Mutation notes on a 91-residue minibinder for a fructose-family PTS IIA component

The target is the IIA component of a fructose-subfamily PTS system from Halanaerobiales, possibly one domain of a longer protein. Such components pass phosphate along a sugar-uptake chain. All structures and binding effects here are computed; none is measured.

Target sequence: MNEIININLISLDLKAKNKEEVIKKMAKMIEENGNLTSSEEFVRSVLAREEQTSTGVGREISIPHGKSEGVKKAAVAFARLAQPVEWESFDDKKVKLVFLLAVPEKSESNQHLKILSTLSRNLLNEDFKRDLLQAENKEIINSIIQNIFA

Starting binder sequence: MKKKSVKQLIILLMIAAFLMLHIAIDSSPDKSEETVEKFKEKYKFGKKKYKEMPKKKNPTVEEVKKAFKEIMKKYDVKNPEVKKEVKKLIQ

The two are predicted to dock like this:
């Protein structure tokens, strides 16, 4: 079991008008869970990374992320959005499922590679995506996501 | 290559292209405007190739593989950990 996600890092029906608001709201979840020393620095790193290229992988999914000194302990936050949000995704589809990754600056150099790779492999699985879209509560989401990081 | 439908193969290759590019960006120590623009050009190239595949009436497995090879060549990813993870994904 990874400590990188828990119930407090999961949001259903998250309301936001654009990707910046999504990222800020999800970063607040990570801050309230105790994983950040500076929410402002973490958000800045995520937005700066997003400006380089979109993290919208396609199929309504995005994986915004930041490696920052504002991150004390690695975290993965998940949100299902109340309304699709434009993310300039690879396939031009709006995003409904967001995985926000927080990675400490001093972490092992390939930590976020492992996280991204694990998520990406499961995105091939149509059942994984469907189950996240249809889950009725955070506990189901938590179980699904913790299982892929086991 | 595992036996996959053409649709599944397109999705697999889209995800592999995402991994190659984003890990290369995240691993790059150079954040200069010139380097960022090169990554943006690679992203646009991969996106164009991906969008062209869905427009074909009945793309063959070989056509999809060819498009992916063009993306891999354009991306020119040299990090061995990236290559290893992408290879695992497409096997």
């Amino acid at each position: 079991m990874n400590e990188i996600i828990n119930i407090n890092l999961i949001s259903l029906d998250l309301k936001a008008k654009n990707k910046e608001e999504v990222i800020k709201k999800m970063a607040k979840m990570i801050e309230e869970n105790g994983n950040l020393t500076s929410s402002e620095e973490f958000v800045r790193s995520v937005l700066a990374r997003e400006e380089q290229t979109s993290t919208g992988v396609g199929r309504e999914i995005s994986i915004p992320h930041g490696k920052s000194e504002g991150v004390k302990k690695a975290a993965v936050a998940f949100a299902r959005l109340a309304q699709p949000v434009e993310w300039e995704s690879f396939d031009d589809k709006k995003v409904k499922l967001v995985f926000l990754l927080a990675v400490p600056e001093k972490s092992e150099s390939n930590q976020h590679l492992k996280i991204l790779s694990t998520l990406s492999r499961n995105l091939l699985n149509e059942d994984f995506k469907r189950d996240l879209l249809q889950a009725e509560n955070k506990e189901i989401i938590n179980s699904i996501i913790q299982n892929i990081f086991a | 290559m595992k036996k996959k439908s053409v649709k599944q193969l397109i999705i697999l290759l889209m995800i592999a292209a995402f991994l190659m590019l984003h890990i290369a960006i995240d691993s790059s120590p150079d954040k200069s405007e010139e380097t960022v623009e090169k990554f943006k050009e690679k992203y646009k190239f991969g996106k164009k190739k991906y969008k062209e595949m869905p427009k074909k009436k009945n793309p063959t497995v070989e056509e999809v593989k060819k498009a992916f090879k063009e993306i891999m060549k354009k991306y020119d990813v040299k990090n061995p950990e990236v290559k290893k993870e992408v290879k695992k994904l497409i096997q």

The site poses a mixed chemical problem. Target leucines L113, L116, L123 and L124 offer a greasy surface on helices, but the charged residues R49, R59 and R121 stand among them. Beside them runs a polar loop, T53 to G58, and further on F90 lies next to the acidic pair D91 and D92. A binder has to cover the grease without leaving the charges unanswered. The starting design lays its first helix across the leucines and the loop, sets its second helix against Q52, F90 and D92, and touches L113, S117 and R121 with its fourth. It is the first baseline; a mutant replaces it only when the model predicts an improvement.

The first mutant is L89→N. L89 sits on the binder's fourth helix and packs against target R121. Predicted affinity falls sharply, and the model no longer settles on a placement for the complex, so N89 has no contacts to read. A likely reason is that asparagine is smaller and more polar than leucine and gives up greasy contact. The baseline stays.

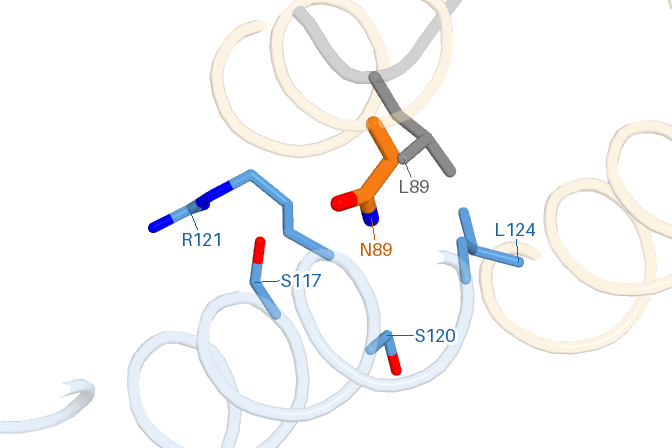
Binder L89→N in close-up, old side chain gray and new one orange, with target residues S117, S120, R121 and L124 in blue. These views use one predicted model apiece and draw its polar contacts as dashes; some don't hold up in repeat predictions, and the text doesn't count them.

The next mutant is F18→Y/E81→D/E85→R. On the first helix, F18 packs on target T55, V57 and I63. On the fourth, E81 lightly brushes N110 and L113, while E85 packs on L113 and S117, hydrogen-bonds S117 and forms a salt bridge with R121. The model predicts a plain loss. Y18 now hydrogen-bonds the backbone of S54 and packs on V57 and F90, D81 packs on L113, and R85 keeps only S117. Nearby, I15, L19 and H22 each lose a contact, though L89 gains S120. Replacing an acid that pairs with R121 by a base probably hurts, but the three mutations are not separated. The baseline is unchanged.

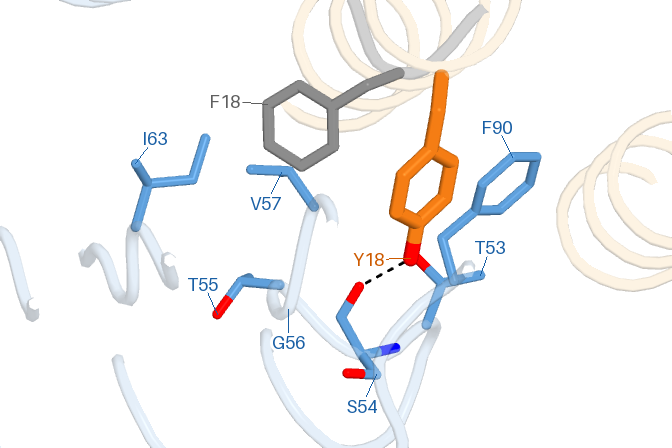
Binder F18→Y in close-up, with target residues T53, S54, T55, G56, V57, I63 and F90.

D26→Y tests a charged position on the first helix. D26 forms a salt bridge with target R49, hydrogen-bonds H65 and H112, and packs on H112. This mutant is far less likely to bind, by the model, and no dependable placement emerges for Y26. Tyrosine carries no negative charge to pair with R49, which probably accounts for much of the fall. D26 remains in the baseline.

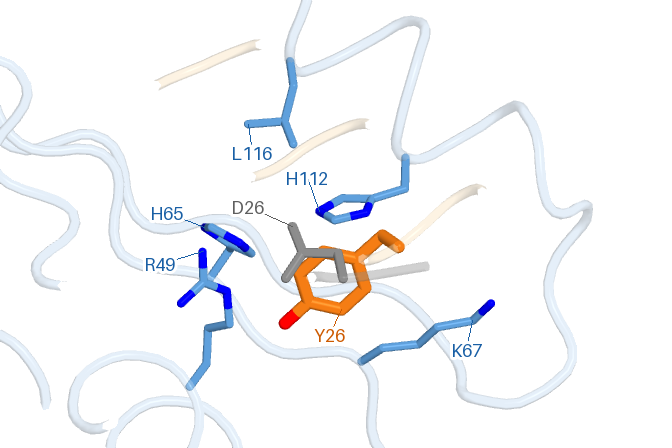
Binder D26→Y in close-up, with target residues R49, H65, K67, H112 and L116.

H22→T changes a well-connected residue on the same helix. H22 hydrogen-bonds target R49 and the backbone of S54, and packs on R49, T53 and T55. Predicted affinity rises plainly. T22 makes only slight contact with R49, H65 and L116, so the contacts do not explain the gain; a smaller side chain may simply be easier to accommodate here. H22→T is carried forward into the new baseline.

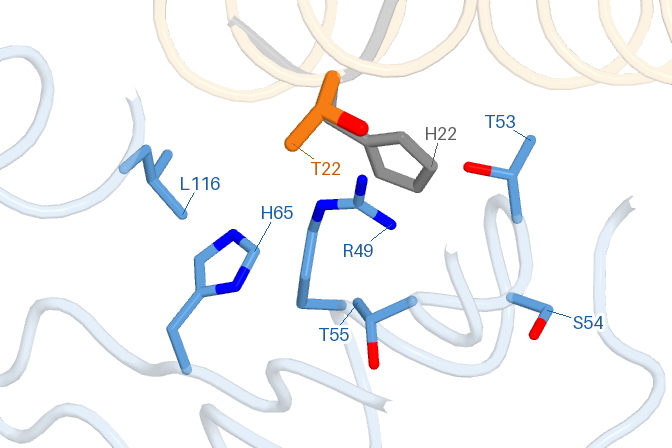
Binder H22→T in close-up, with target residues R49, T53, S54, T55, H65 and L116.

Y43→I/Y75→T removes two aromatic rings. Y43, on the second helix, packs on target T53 and F90 and hydrogen-bonds the backbone of E88 and F90. Y75, in a loop, has only a faint contact with F90. A large predicted loss follows, with no reliable arrangement of either new residue. Isoleucine has neither the ring nor the hydroxyl of tyrosine, a probable handicap beside F90, although Y75→T may share the blame. The baseline keeps both tyrosines.

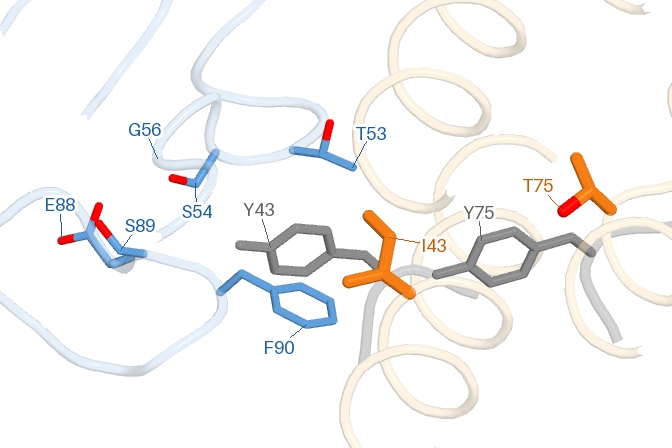
Binder Y43→I and Y75→T in close-up, with target residues T53, S54, G56, E88, S89 and F90.

K40→I/E85→H alters the second and fourth helices together. K40 packs on target Q52; E85 packs on L113 and S117 and hydrogen-bonds S117. By the model, the pair is far less likely to bind, and the interface can no longer be placed with confidence. Isoleucine cannot offer the polar, charged end of lysine, which may matter near Q52, but the two effects cannot be told apart. Neither mutation is kept.

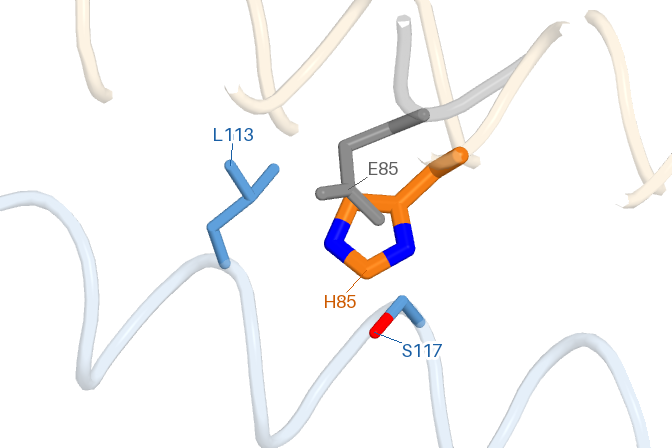
Binder E85→H in close-up, with target residues L113 and S117.

L19→F/S27→F/E81→D works mainly along the first helix. L19 packs on target L116, S27 has no lasting contact with the target, and E81, on the fourth helix, lies loosely near N110 and L113. The result is a plain predicted gain. F19 spreads over L113, L116, S117 and S120, F27 packs on S109 and H112, and D81 keeps a light touch on L113, while I23 also reaches L116. The larger aromatic surfaces probably help cover the leucines, though no single mutation can claim the credit. All three join H22→T in the baseline.

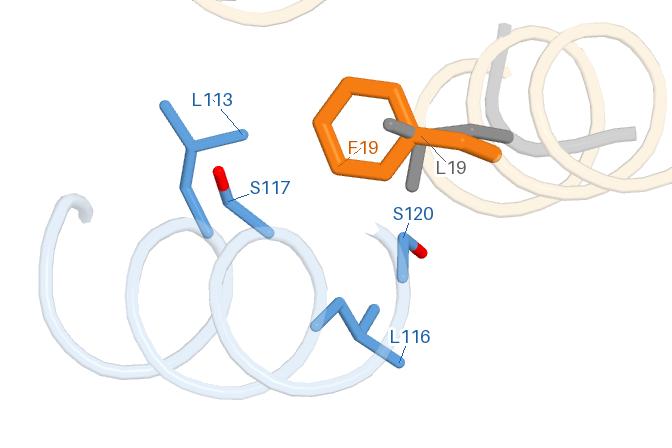
Binder L19→F in close-up, with target residues L113, L116, S117 and S120.

T22→I/D81→Y adds bulk at two lightly used positions. T22 grazes target R49, H65 and L116, and D81 grazes L113. Predicted affinity drops a long way. Yet I22 packs on I63, and Y81 packs on L113 and hydrogen-bonds S117. Against that, M14 loses R59 and F18 loses I63. The added size may disturb these neighbors, but the contact changes look too modest to explain so large a fall. T22 and D81 stay in the baseline.

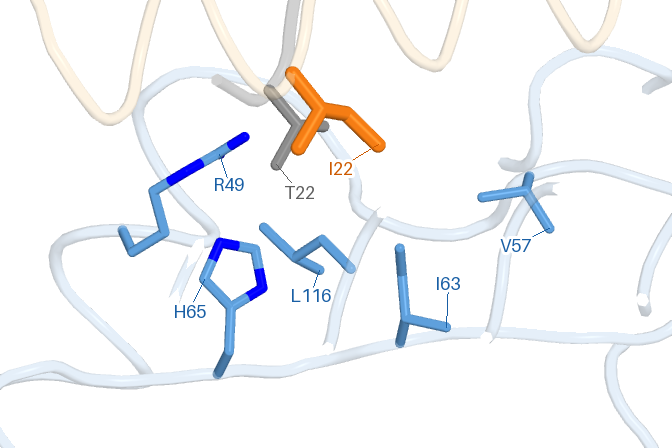
Binder T22→I in close-up, with target residues R49, V57, I63, H65 and L116.

I15→V/L21→N makes two changes on the first helix. I15 packs on target S120, L123 and L124, whereas L21 has no steady target contact. The mutant is plainly more likely to bind, by the model. V15 keeps S120 and L124 but not L123, and N21 packs on T53 and hydrogen-bonds it. V82 gains L113, and K88 packs on R121 despite their like charges; F19, I23 and D26 each give up one contact. Asparagine's polar side chain suits the threonine, a plausible source of the gain, though the two mutations are untested apart. Both enter the baseline.

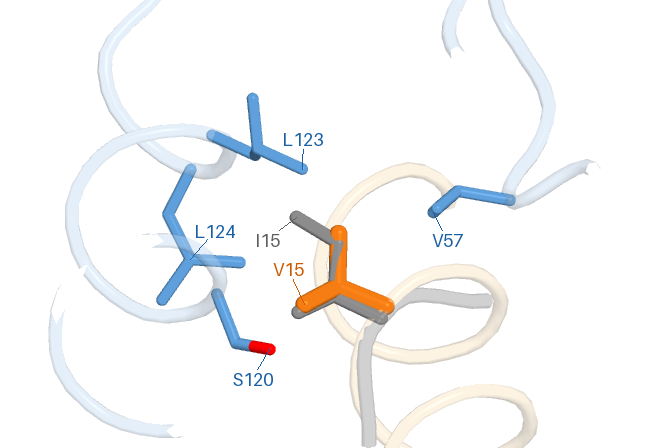
Binder I15→V in close-up, with target residues V57, S120, L123 and L124.

K40→R/Y43→R/L89→F returns to three positions at once. In the present baseline, K40 hydrogen-bonds the backbone of target E51 and packs on Q52; Y43 packs on T53 and F90 and hydrogen-bonds the backbone of F90; L89 packs on S120, R121 and L124. Predicted affinity falls heavily, and the model finds no trustworthy pose. Losing the aromatic ring of Y43 beside F90 is a likely cost, but the other two mutations may contribute. The baseline stands.

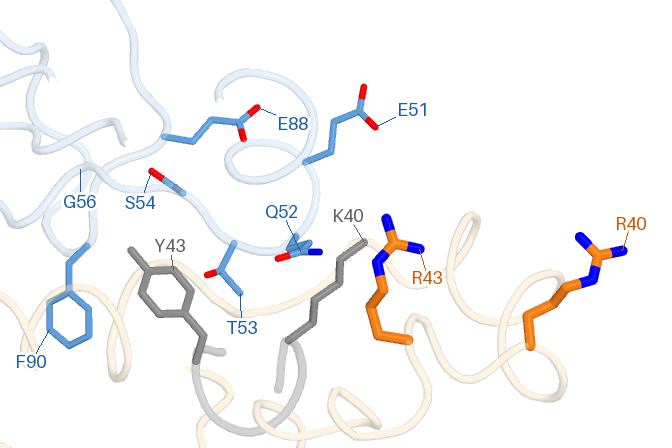
Binder Y43→R and K40→R laid onto the baseline's pose, with target residues E51, Q52, T53, S54, G56, E88 and F90.

K40→R now stands alone. The lysine it replaces hydrogen-bonds the backbone of target E51 and packs on Q52. The model again predicts a large loss, this time with the new residue clearly placed: R40 hydrogen-bonds the backbone of both E51 and Q52 but no longer packs on Q52, and M14 gains G58. The positive charge is preserved, and these contacts do not explain the size of the fall. K40 is retained.

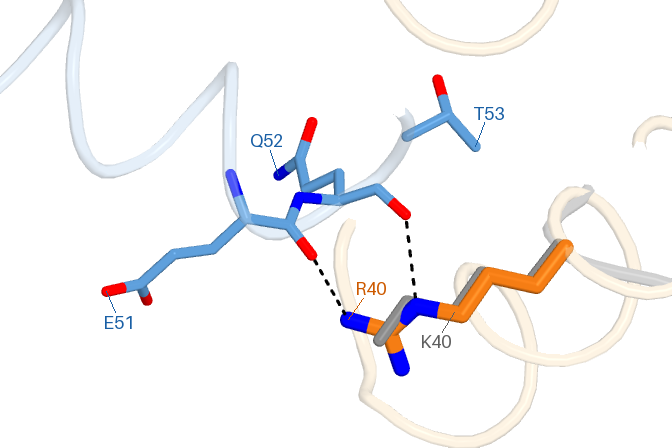
Binder K40→R in close-up, with target residues E51, Q52 and T53.

A24→G/Y43→R/K69→Y combines one interface residue with two that have no steady target contact: A24 on the first helix and K69 on the third. Y43 has the contacts already described, with T53, F90 and the backbone of F90. This mutant is much less likely to bind, by the model, and its complex has no well-defined placement. Glycine tends to loosen a helix, which may add to the harm, but the three effects remain tangled. None is adopted.

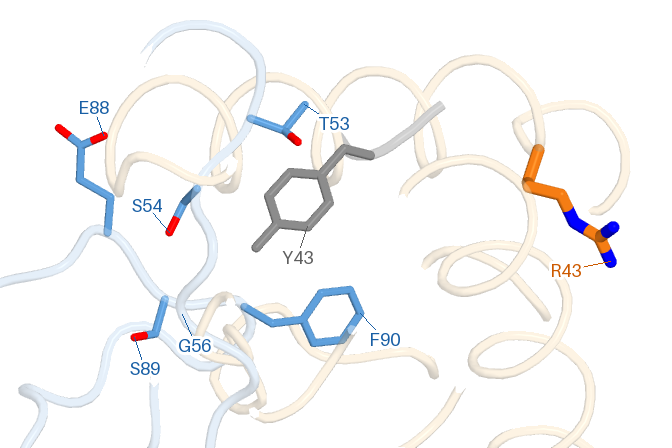
Binder Y43→R laid onto the baseline's pose, with target residues T53, S54, G56, E88, S89 and F90.

I11→L/I23→A/K40→R touches both ends of the leucine surface. On the first helix, I11 packs on target R59, L124 and E126, and I23 packs on L113. K40 holds the backbone of E51 and packs on Q52. There is a large predicted loss, without a usable pose. Alanine is too small to cover L113 as isoleucine does, a probable weakness, yet K40→R is also present and loses heavily alone. The baseline does not change.

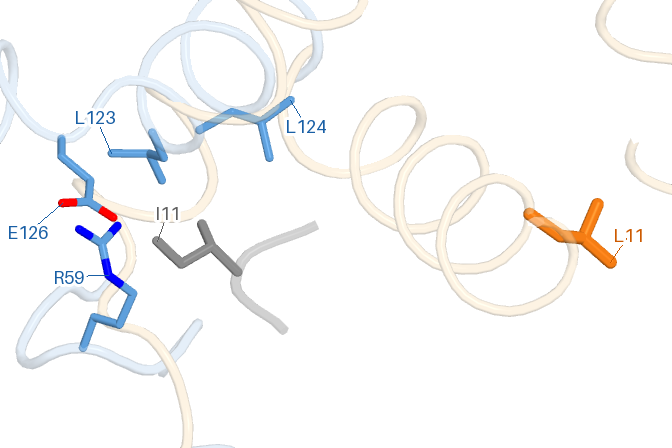
Binder I11→L laid onto the baseline's pose, with target residues R59, L123, L124 and E126.

F18→E/F19→H/I23→M replaces three greasy residues on the first helix. F18 packs on target T55, V57 and I63; F19 on L113, L116 and S117; I23 on L113. Predicted affinity collapses, and the new side chains cannot be placed reliably. A charged glutamate is poorly suited to V57 and I63, which probably contributes, though the trio is not resolved into separate effects. The baseline keeps F18, F19 and I23.

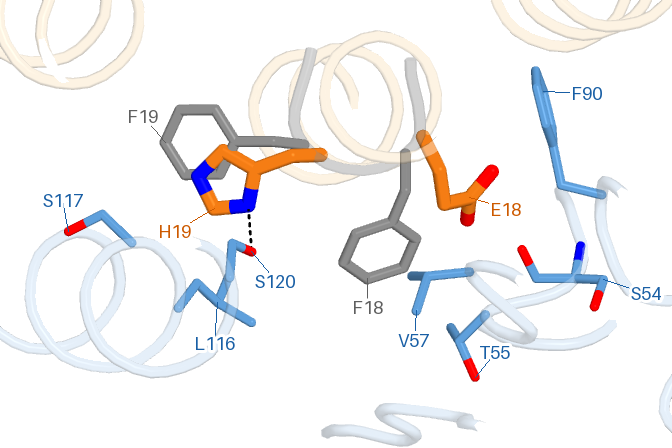
Binder F19→H and F18→E in close-up, with target residues S54, T55, V57, F90, L116, S117 and S120.

I25→L/L89→F exchanges greasy residues for other greasy residues. I25, on the first helix, packs on target R49, Q52 and T53; L89 packs on S120, R121 and L124. The model predicts a large loss even though the pose is readable. L25 loses R49 and F89 loses L124. F18, F19 and I23 gain G56, S120 and L116 respectively, but A17 loses F90 and N21 loses its hydrogen bond to T53. That lost polar contact may matter, but the contacts do not account for the full drop. Both mutations are dropped.

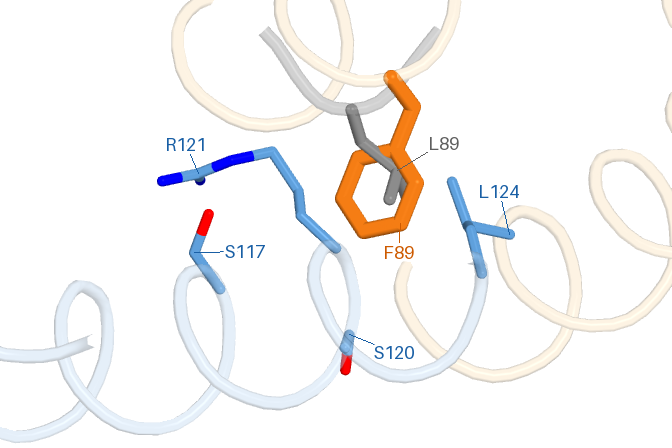
Binder L89→F in close-up, with target residues S117, S120, R121 and L124.

T22→E/Y50→W/V82→W spans three helices' worth of contacts: T22 on the first packs on target L116, Y50 on the second packs on F90 and D91, and V82 on the fourth packs on L113. Predicted affinity falls far below the baseline, with no settled pose to inspect. Tryptophan is much larger than valine and may crowd the surface at L113, but any of the three could be responsible. The baseline remains as it was.

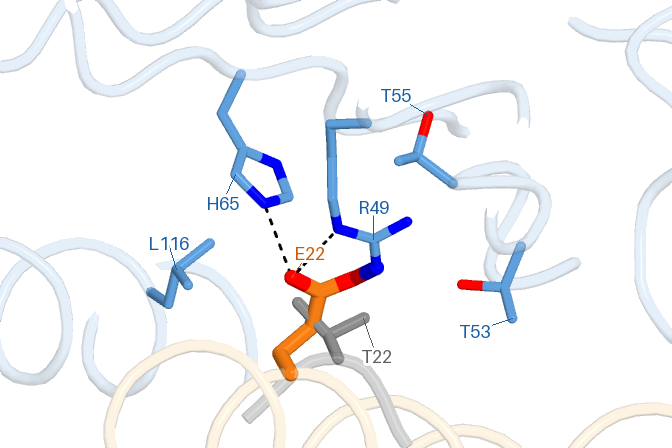
Binder T22→E in close-up, with target residues R49, T53, T55, H65 and L116.

M14→Q/F27→N/K40→R mixes polar swaps with a familiar one. M14 packs on target R59, F90 and D91, F27 packs on H112 and L113, and K40 keeps its contacts with E51 and Q52. Predicted affinity is essentially level. Q14 packs on R59 and F90 and hydrogen-bonds D91; N27 has no steady contact; R40 hydrogen-bonds the backbone of E51 and Q52 and packs on Q52. Y43 loses T53. The new polar contact at D91 may offset what F27 gives up, but this is uncertain. With no gain, the baseline is kept.

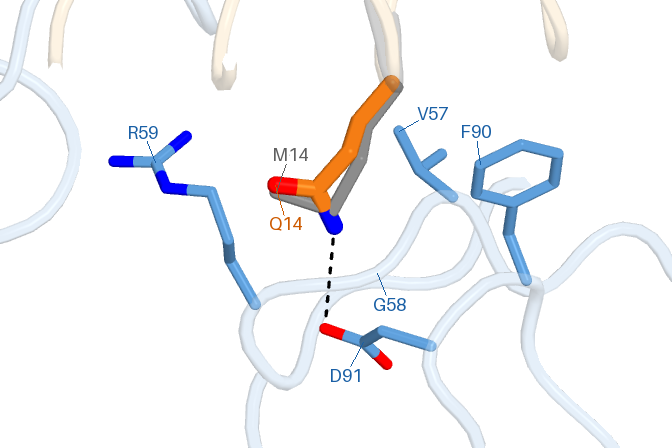
Binder M14→Q in close-up, with target residues V57, G58, R59, F90 and D91.

The best design is therefore the baseline set by I15→V/L21→N, which also carries H22→T and L19→F/S27→F/E81→D. Its predicted affinity is far above that of the starting design, and its modelled interface is confident.

Final binder sequence: MKKKSVKQLIILLMVAAFFMNTIAIDFSPDKSEETVEKFKEKYKFGKKKYKEMPKKKNPTVEEVKKAFKEIMKKYDVKNPDVKKEVKKLIQ

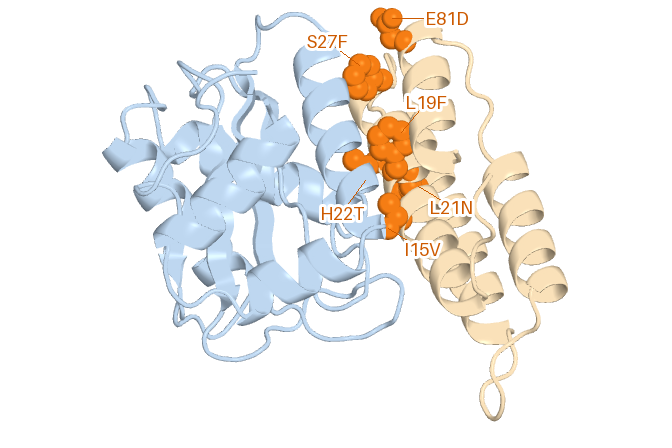
The whole final complex, with the target pale blue, the binder pale orange, and the side chains that differ from the start shown as orange spheres.

What the predictions favor is a greasy first helix with polar residues at chosen points. F18 should stay greasy against V57 and I63, F19 broad and aromatic over L113 and L116, and I23 greasy at L113, though mutations there were always tested in company. Valine at 15 and asparagine at 21 do well together, the latter meeting T53. D26 is the clearest charged position: the acid answers R49, and tyrosine alone loses heavily. At 22, small threonine is favored over histidine; isoleucine and glutamate appear only in losing combinations. Position 27 is less certain, since F27→N comes out level when combined with M14→Q and K40→R.

On the second helix, the predictions favor tyrosine at 43 beside F90, and lysine at 40. Arginine at 40 loses heavily alone yet is level in one combination, so its effect depends on context. On the fourth helix, leucine at 89 is favored over asparagine, and phenylalanine there has only losing combinations. E85 is best left acidic opposite R121, with the same caution about combined mutations. The things to avoid are losing the charge that meets R49, putting polar or charged groups against the leucines, and assuming that extra bulk or extra contacts will raise predicted affinity.